# Antibody Fv variants against human RBM12

The target is human RNA-binding protein 12 (RBM12): FCVYLKGLPFEAENKHVIDFFKKLDIVEDSIYIAYGPNGKATGEGFVEFRNEADYKAALCRHKQYMGNRFIQVHPITK

The starting Fv, with its heavy chain (HC) and light chain (LC) each numbered sequentially: VH: QVQLVQSGAEVKKPGASVKVSCKASGYTFTSYYMNWVRQAPRQGLEWMGMINPSEGDTRLNQKFKDRVTMTRDTSTSTVYMELSSLRSEDTAVYYCARSYWDTGSYYFDYWGQGTLVTVSS VL: DIVMTQTPLSLSVTPGQPASISCRSSQSLLYYDGETYFYWYLHKPGQPPQLLIYEVSNRFSGVPDRFSGSGSGTDFTLKISRVEAEDVGVYYCMQSIELPYTFGGGTKVEIK

The predicted pose of the binder on its target:
């Protein structure tokens, strides 16, 4: 039960992903934030949920704010 | 059919507080952010913040965060903006405006009629 | 905060003539999804502001086709092909790519 994240702020950290999905049962060790060769976040990320109900709730947070920017939450096939 | 109806004009003294209401109808209240935008006389528009009516969490313009509180009542489909420690420069028309978070654009499609708040110096 | 700079501050236009308003942002308004979060509003006397153009160039419902928006990145333009009396008011650009949302300083359009 995994989602793909786009639009993450430059300064995004695991704690910001955890807070964005608060009240949902995330697999904290699954949080991945992509970094480019310059050490800055690319805006992409990934996180897994422990159950289908929280996964569906996570998809409903699409276009809600992390810090000063909204982020996109997309389903992952496979 | 979408309607945002605000409370009436207020006259306040410096140091007081004002609470403006915005009652929504004609749509699913919890599916849209509610924003507050003000305009002082002969000035431009200034975004003050927004509230997610579903969860009640807010995003406030840092300029106002110590003085503004935004709340909502889902049973009446009403949002509130309270501005404290009023100053004469807070004299303005205050608008509520909804924005949609679900479709990819954050713009204000419907606005309340505005509430004039006058702070006498 | 993203600064939105509008020019000119005011226009006095003969009815039926074109008008052009510019807005420049201090940062790119292009988001990761390929969309540009830039908007035009019109504030007519005695009314609340109304949305004219969303996402640079899309006319909102009920907006006449004499209004057109263009631009990219940091430079944006609103054009009115033939100004009419009902177009009088103050025009504002706005960005919503980043909080706080910010407006330009406004451009007042009058009929002469």
């Amino acid at each position: 039960f995994c989602v793909y994240l786009k639009g993450l702020p430059f300064e995004a950290e695991n704690k910001h992903v955890i807070d964005f999905f608060k009240k949902l049962d995330i697999v904290e060790d699954s949080i991945y934030i992509a970094y480019g060769p310059n050490g800055k976040a690319t805006g992409e990320g990934f996180v897994e949920f422990r159950n289908e109900a929280d996964y569906k709730a996570a998809l409903c947070r699409h276009k809600q704010y992390m810090g000063n920017r909204f982020i996109q939450v997309h389903p992952i096939t496979k | 059919q979408v309607q945002l109806v605000q409370s009436g004009a207020e006259v306040k003294k410096p140091g007081a507080s004002v609470k403006v209401s915005c009652k929504a109808s004609g749509y699913t209240f919890t599916s849209y952010y509610m924003n507050w935008v003000r305009q002082a006389p002969r000035q431009g528009l200034e975004w003050m913040g927004m509230i997610n009516p579903s969860e009640g969490d807010t995003r406030l313009n840092q300029k106002f965060k110590d003085r503004v509180t935004m709340t909502r009542d889902t049973s009446t489909s009403t949002v509130y903006m309270e501005l404290s420690s009023l100053r004469s420069e807070d004299t303005a028309v205050y608008y509520c405006a909804r924005s949609y978070w679900d479709t990819g654009s954050y713009y204000f499609d419907y606005w309340g009629q505005g509430t004039l708040v006058t702070v006498s110096s | 905060d993203i600064v939105m700079t509008q020019t000119p501050l005011s226009l006095s236009v003969t009815p039926g003539q074109p008008a052009s308003i510019s807005c420049r942002s201090s940062q790119s308004l292009l988001y990761y999804d390929g969309e540009t979060y830039f908007y035009w509003y019109l504030h007519k006397p005695g009314q609340p502001p109304q949305l004219l153009i969303y996402e640079v160039s899309n006319r909102f419902s009920g907006v006449p086709d004499r209004f057109s928006g263009s631009g990219s990145g940091t430079d944006f333009t609103l054009k009115i092909s033939r100004v009419e009396a009902e177009d009088v008011g103050v025009y504002y650009c706005m960005q919503s790519i980043e909080l706080p949302y910010t407006f330009g300083g406004g451009t007042k359009v009058e009929i002469k």

All structures here are predicted, and every statement about binding is computed from their interfaces rather than measured.

1. HC glutamate 55 to glutamine in CDR-H2, with LC glutamate 98 to glutamine in CDR-L3, leaves predicted binding about the same. Two negative charges are removed with little change in shape, but neither this variant nor the starting Fv can be placed reliably on the target. The starting Fv remains the incumbent, the best design so far and the basis for the next variant.

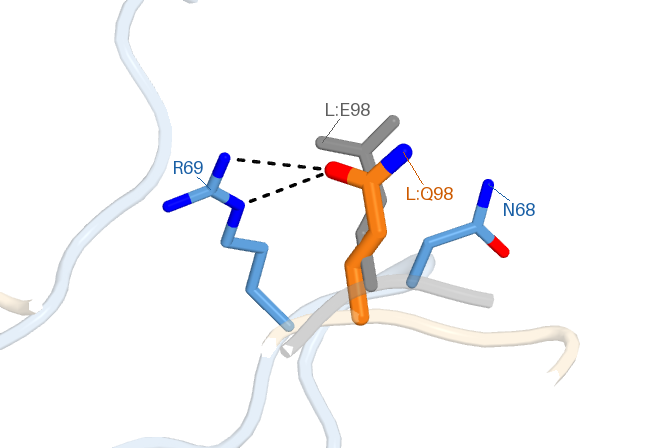
LC glutamate 98 to glutamine near target Asn68 and Arg69, with the old side chain gray, the new one orange and target residues blue. Each close-up shows one of several predicted models, with close polar atoms joined by dashes; the discussion ignores those that don't recur across predictions.

2. HC aspartate 57 to glutamate in CDR-H2 joins two CDR-L1 mutations, LC glutamine 27 to glutamate and LC tyrosine 32 to threonine, and predicted affinity is essentially unchanged. LC Thr32 grazes target Gly7 and Thr42, while neither new glutamate finds a lasting partner. The incumbent stays.

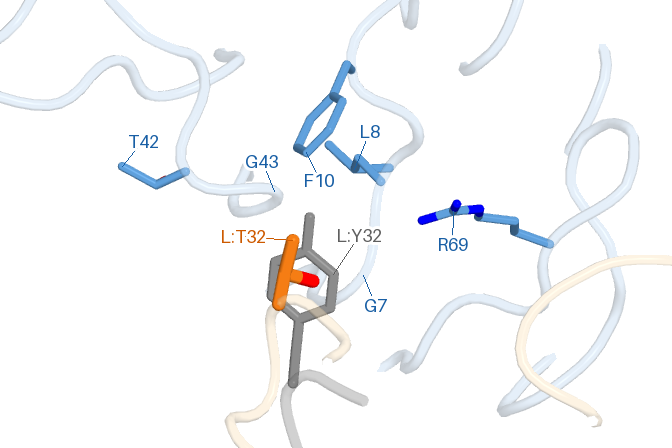
LC tyrosine 32 to threonine, with target residues including Gly7 and Thr42.

3. With HC aspartate 102 to glycine and HC threonine 103 to serine in CDR-H3, plus LC tyrosine 32 to threonine, predicted binding is slightly weaker. All three side chains shrink, but the binding orientation is too uncertain for contacts to explain the result.

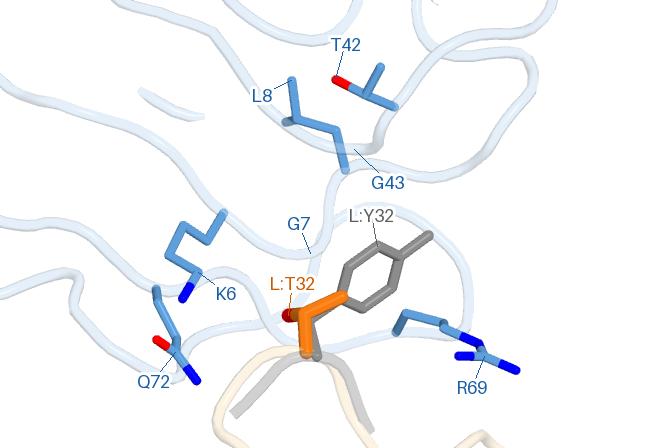
LC tyrosine 32 to threonine, with target residues including Lys6, Gly7 and Gln72.

4. On its own, HC aspartate 57 to glutamate is expected to hurt binding. The side chain keeps its charge and grows by one methylene group. Without a dependable model of either complex, the cause is unclear.

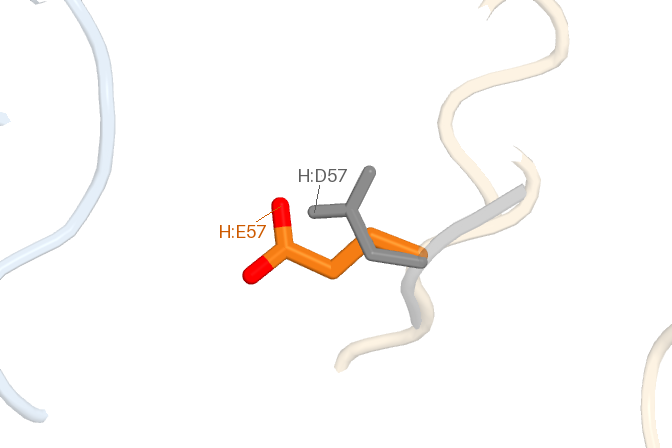
HC aspartate 57 to glutamate, with the old binder laid onto the new pose and no target residue close enough to draw.

5. LC leucine 30 to valine, LC tyrosine 32 to threonine and LC glutamate 35 to asparagine are combined, and predicted affinity falls slightly. CDR-L1 loses bulk and a negative charge, but the Fv still has no well-defined position from which to read contacts.

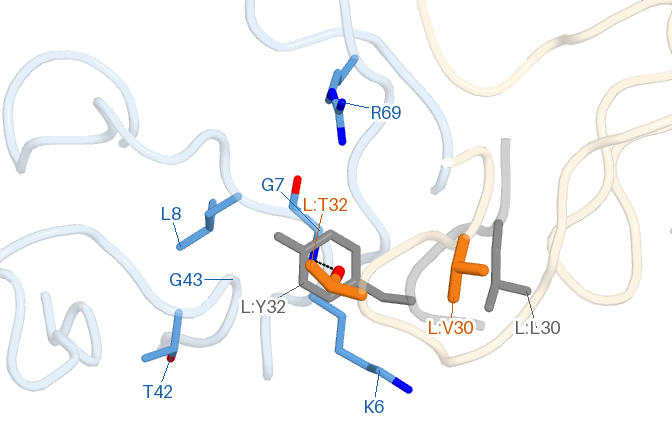
LC tyrosine 32 to threonine and LC leucine 30 to valine, with target residues including Lys6, Gly7 and Arg69.

6. With HC asparagine 52 to glutamine in CDR-H2, HC serine 105 to aspartate in CDR-H3 and LC tyrosine 32 to threonine, predicted binding is far stronger. The Fv now adopts a defined pose, in which LC Thr32 makes a backbone hydrogen bond to target Lys6 and also hydrogen-bonds to target Gln72. A small hydroxyl-bearing residue plausibly suits this polar spot, yet the same mutation brings no gain in variants 2, 3 and 5. Neither HC Gln52 nor HC Asp105 holds a target contact, so they may act through loop shape. The credit belongs to the combination, which becomes the incumbent.

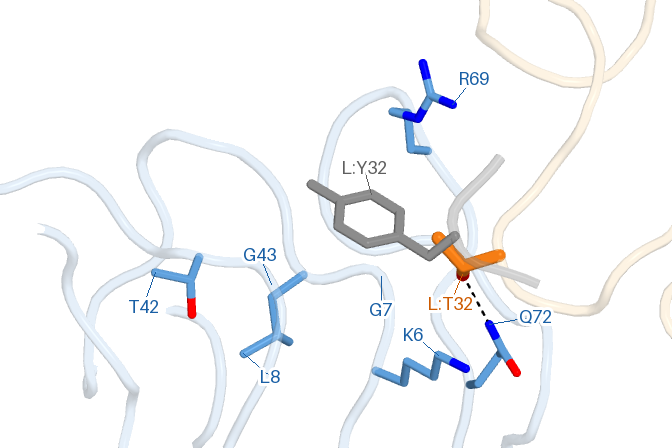
LC tyrosine 32 to threonine, with target residues including Lys6, Thr42 and Gln72.

7. HC aspartate 57 to tyrosine, HC aspartate 105 to serine and LC glutamine 27 to glutamate are together expected to hurt binding. HC position 57 trades a salt bridge with target Lys22 for packing against target Gln64 and a hydrogen bond to the target Tyr65 backbone. HC Ser105 stays off the target, and LC Glu27 just reaches target Arg69. Elsewhere the HC gains hydrogen bonds to target Lys63 and Gln64. However, HC Glu55 loses its salt bridge with target Lys23, HC Arg59 its bond to the target Tyr65 backbone, and LC Tyr31 its packing against target Gln72. The new contacts apparently do not make up for these losses.

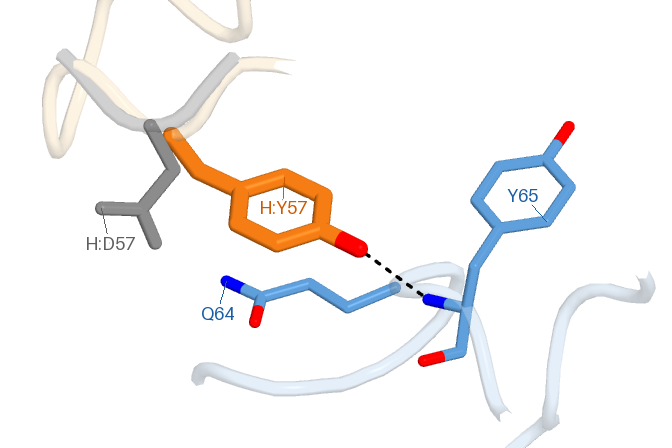
HC aspartate 57 to tyrosine near target Gln64 and Tyr65, with the old binder laid onto the new pose.

8. This variant combines HC aspartate 105 to tryptophan and HC tyrosine 106 to isoleucine in CDR-H3 with LC serine 96 to isoleucine and LC glutamate 98 to tryptophan in CDR-L3. Predicted affinity falls. In the incumbent, HC Tyr106 hydrogen-bonds to the target Lys63 backbone and lies against target Tyr65 and Phe70, whereas isoleucine offers only packing, against target Lys63 and Phe70. LC Trp98 rests on target Phe10, Asn68 and Arg69 but cannot keep glutamate's salt bridge to that arginine. LC Ile96 meets target Phe70, HC Trp105 skims target Lys63, and LC Tyr31 loses its hold on target Phe70. Exchanging specific polar bonds for hydrophobic bulk is a likely cost, though no single mutation can be blamed.

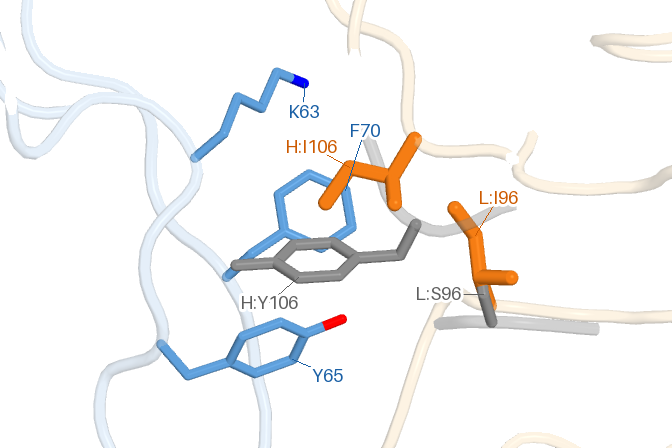
HC tyrosine 106 to isoleucine and LC serine 96 to isoleucine near target Lys63, Tyr65 and Phe70, with the old binder laid onto the new pose.

9. HC aspartate 57 to glutamate and LC glutamine 27 to glutamate accompany HC tyrosine 100 to glycine and HC aspartate 105 to threonine in CDR-H3, and predicted affinity rises. The mutated residues do little directly: the salt bridge from HC position 57 to target Lys22 fades to a light touch, LC Glu27 brushes target Arg69, and the other two have no stable target partner. HC Trp101 gains a hydrogen bond to target Gln64, while LC Tyr101 loses packing against target Tyr65. Flexible HC Gly100 may let its neighbour settle differently, but its effect is not isolated. All four mutations pass into the new incumbent, including the one expected to hurt alone in variant 4.

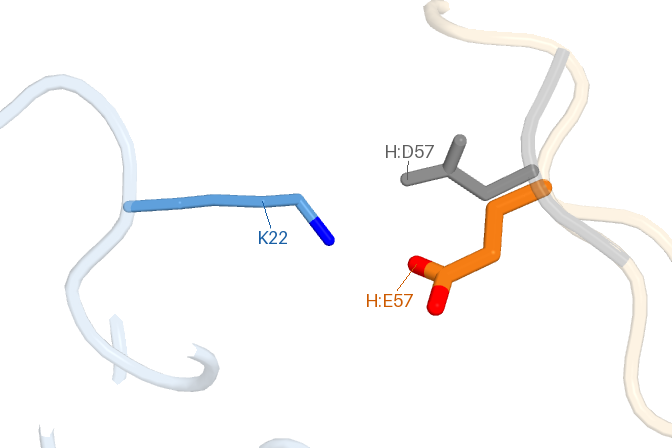
HC aspartate 57 to glutamate beside target Lys22.

10. LC glutamate 55 to tyrosine, LC valine 56 to glycine and LC phenylalanine 60 to alanine, all in CDR-L2, make little difference to predicted binding. None of these positions engages the target before or after. A new backbone hydrogen bond from HC Gly104 to target Lys63 may be offset by lost packing of LC Thr32 against target Lys6 and of LC Ile97 against target Arg69. The incumbent is kept.

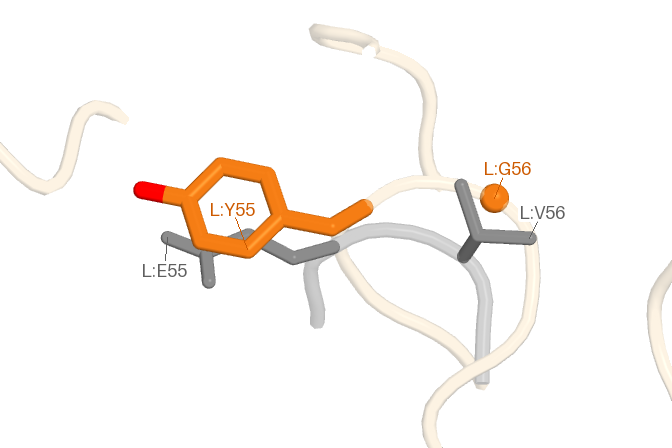
LC glutamate 55 to tyrosine and LC valine 56 to glycine, with no target residue near enough to draw.

11. After HC glycine 56 to aspartate in CDR-H2 and LC glutamate 55 to leucine, predicted binding is weaker. Neither position contacts the target consistently, so the effect looks indirect. HC Glu57 gains a salt bridge with target Lys22, and HC Asp102 and Thr103 pick up target Lys63. The losses may matter more: both hydrogen bonds from HC Trp101 to target Gln64, and the one from HC Tyr106 to the target Lys63 backbone.

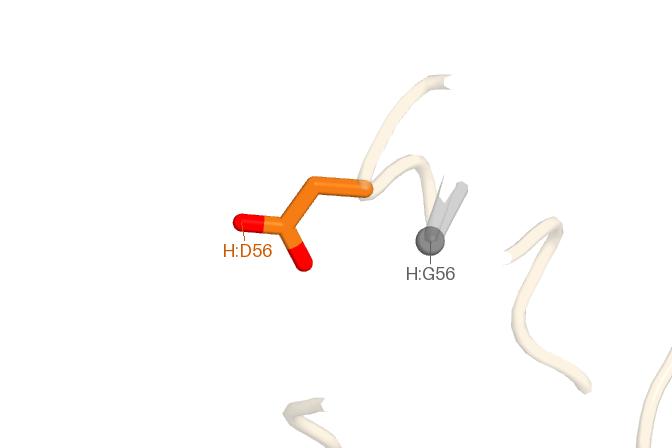
HC glycine 56 to aspartate, with no target residue within drawing range.

12. HC threonine 103 to serine and HC threonine 105 to serine are expected to hurt binding. Contacts do not show why, since HC position 103 still grazes target Lys63 and HC position 105 remains unengaged. Threonine's branched side chain might help hold CDR-H3 in shape.

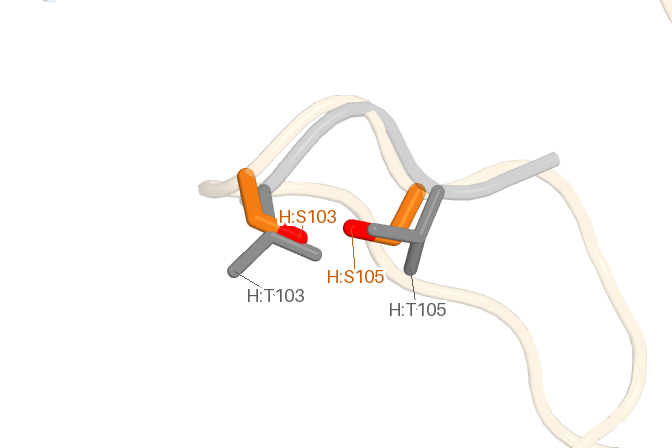
HC threonine 103 to serine and HC threonine 105 to serine, with no target residue close enough to show.

13. When HC glutamine 52 to histidine is paired with HC threonine 105 to serine, predicted affinity falls. HC His52 makes only glancing contact with target Gln64, while HC Trp101 loses a hydrogen bond to that residue and LC Thr32 stops packing against target Lys6. The histidine ring may disturb its surroundings, but HC Ser105, shared with variants 7 and 12, could also be responsible despite lying off the target.

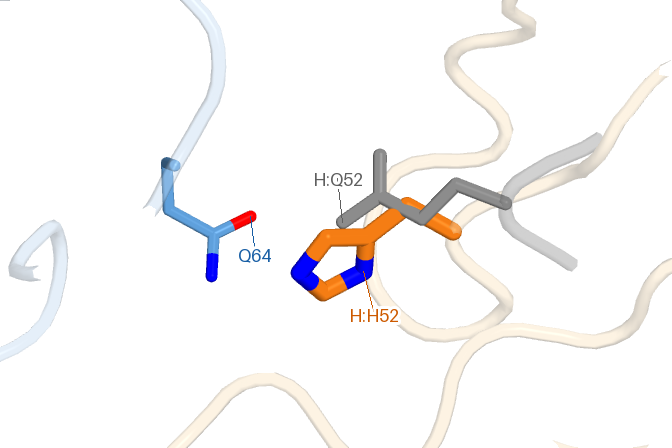
HC glutamine 52 to histidine beside target Gln64.

14. HC glycine 100 to arginine, LC glutamate 55 to leucine and LC phenylalanine 60 to alanine leave predicted affinity about level. None of the three forms a lasting target contact. HC Trp101 loses its hydrogen bonds and packing with target Gln64, perhaps balanced by a new backbone hydrogen bond from HC Gly104 to target Lys63. Glycine thus seems dispensable at HC position 100 in this setting. Variant 9 remains the incumbent.

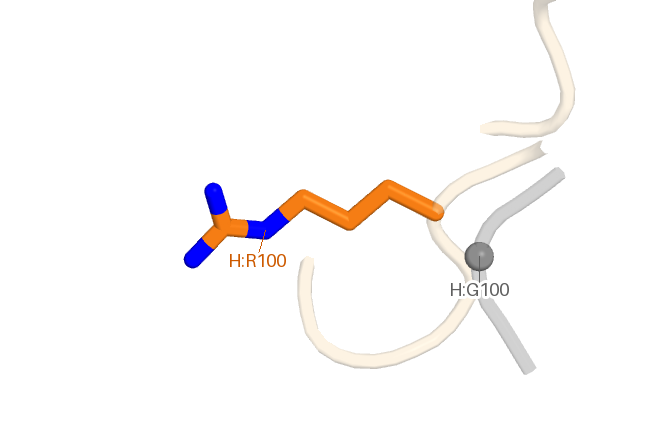
HC glycine 100 to arginine, with no target residue near enough to show.

15. HC threonine 105 to glutamate, LC glutamate 55 to tyrosine and LC phenylalanine 60 to alanine are expected to help binding slightly. LC Tyr55 just reaches target Lys63, while HC Glu105 and LC Ala60 have no regular target partner. The backbone hydrogen bond from HC Gly104 to target Lys63 appears again, now without the losses seen in variants 10 and 14, which may explain the small gain. This variant becomes the incumbent.

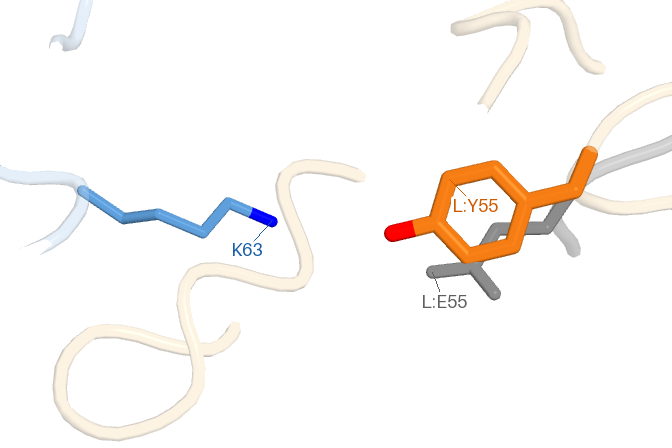
LC glutamate 55 to tyrosine beside target Lys63.

16. With HC tryptophan 101 to tyrosine in CDR-H3 and LC valine 56 to glycine, predicted binding is slightly stronger. Like the tryptophan, HC Tyr101 lies against target Gln64 and hydrogen-bonds to it, now through its backbone. LC position 56 stays out of contact. A smaller aromatic ring seems sufficient, although either mutation could supply the gain, and both are kept.

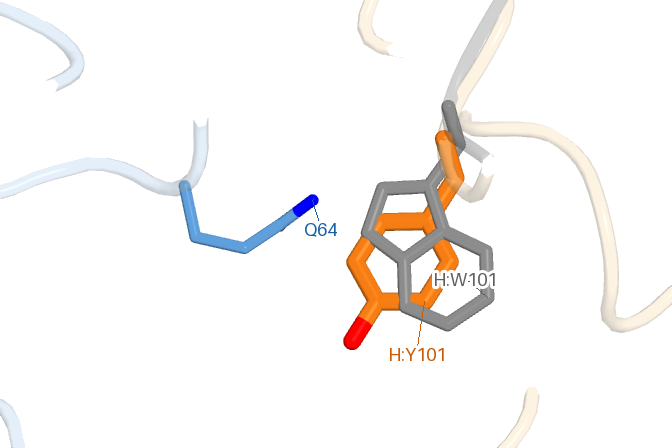
HC tryptophan 101 to tyrosine beside target Gln64.

Variant 16 is the best design overall, accumulating the changes from variants 6, 9, 15 and 16. Its interface is modelled with confidence, and its predicted binding is far stronger than that of the starting Fv.

Final sequence: VH: QVQLVQSGAEVKKPGASVKVSCKASGYTFTSYYMNWVRQAPRQGLEWMGMIQPSEGETRLNQKFKDRVTMTRDTSTSTVYMELSSLRSEDTAVYYCARSGYDTGEYYFDYWGQGTLVTVSS VL: DIVMTQTPLSLSVTPGQPASISCRSSESLLYTDGETYFYWYLHKPGQPPQLLIYYGSNRASGVPDRFSGSGSGTDFTLKISRVEAEDVGVYYCMQSIELPYTFGGGTKVEIK

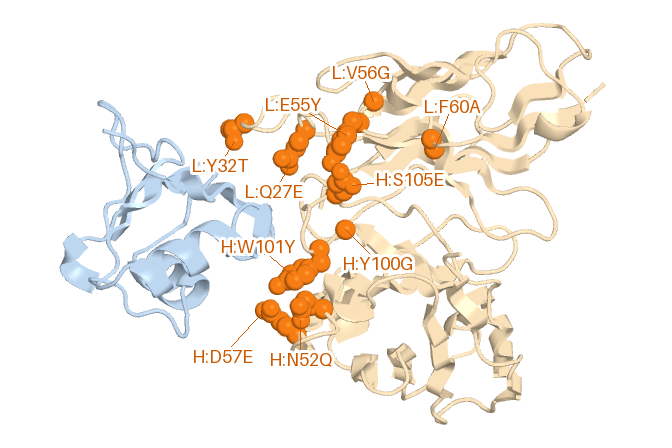
The whole final complex, with the target pale blue, the binder pale orange and side chains that differ from the start as orange spheres.

The predictions favor a binder that covers the target from Lys63 to Gln72, along with target Lys6 and Gly7, using aromatic residues that both pack and hydrogen-bond. HC Tyr101 engages target Gln64, and HC Tyr106 lies against target Tyr65 and Phe70 while bonding to the target Lys63 backbone. LC Tyr31 and Tyr37 also cover target Phe70. HC Met50, HC Arg59 and LC Leu99 pack around target Tyr65, to which LC Tyr101 makes a hydrogen bond.

Around this core, the favored design meets positive charges with acidic side chains: LC Asp33 with target Lys63, and LC Glu98 with target Arg69. Small, polar LC Thr32 serves target Lys6 and Gln72, and backbone hydrogen bonds link HC Gly104 to target Lys63 and LC Leu99 to target Asn68. Loop residues outside the contact surface also seem to matter, with glutamine at HC position 52 and aspartate, threonine or glutamate at HC position 105 present in every improved design.

The predictions argue against replacing HC Tyr106 and LC Glu98 with hydrophobic bulk, returning HC position 105 to serine, or introducing HC His52, Asp56 or Tyr57 into CDR-H2. Each of these cautions comes from mutations made in combination, so it applies most firmly to the combinations tried.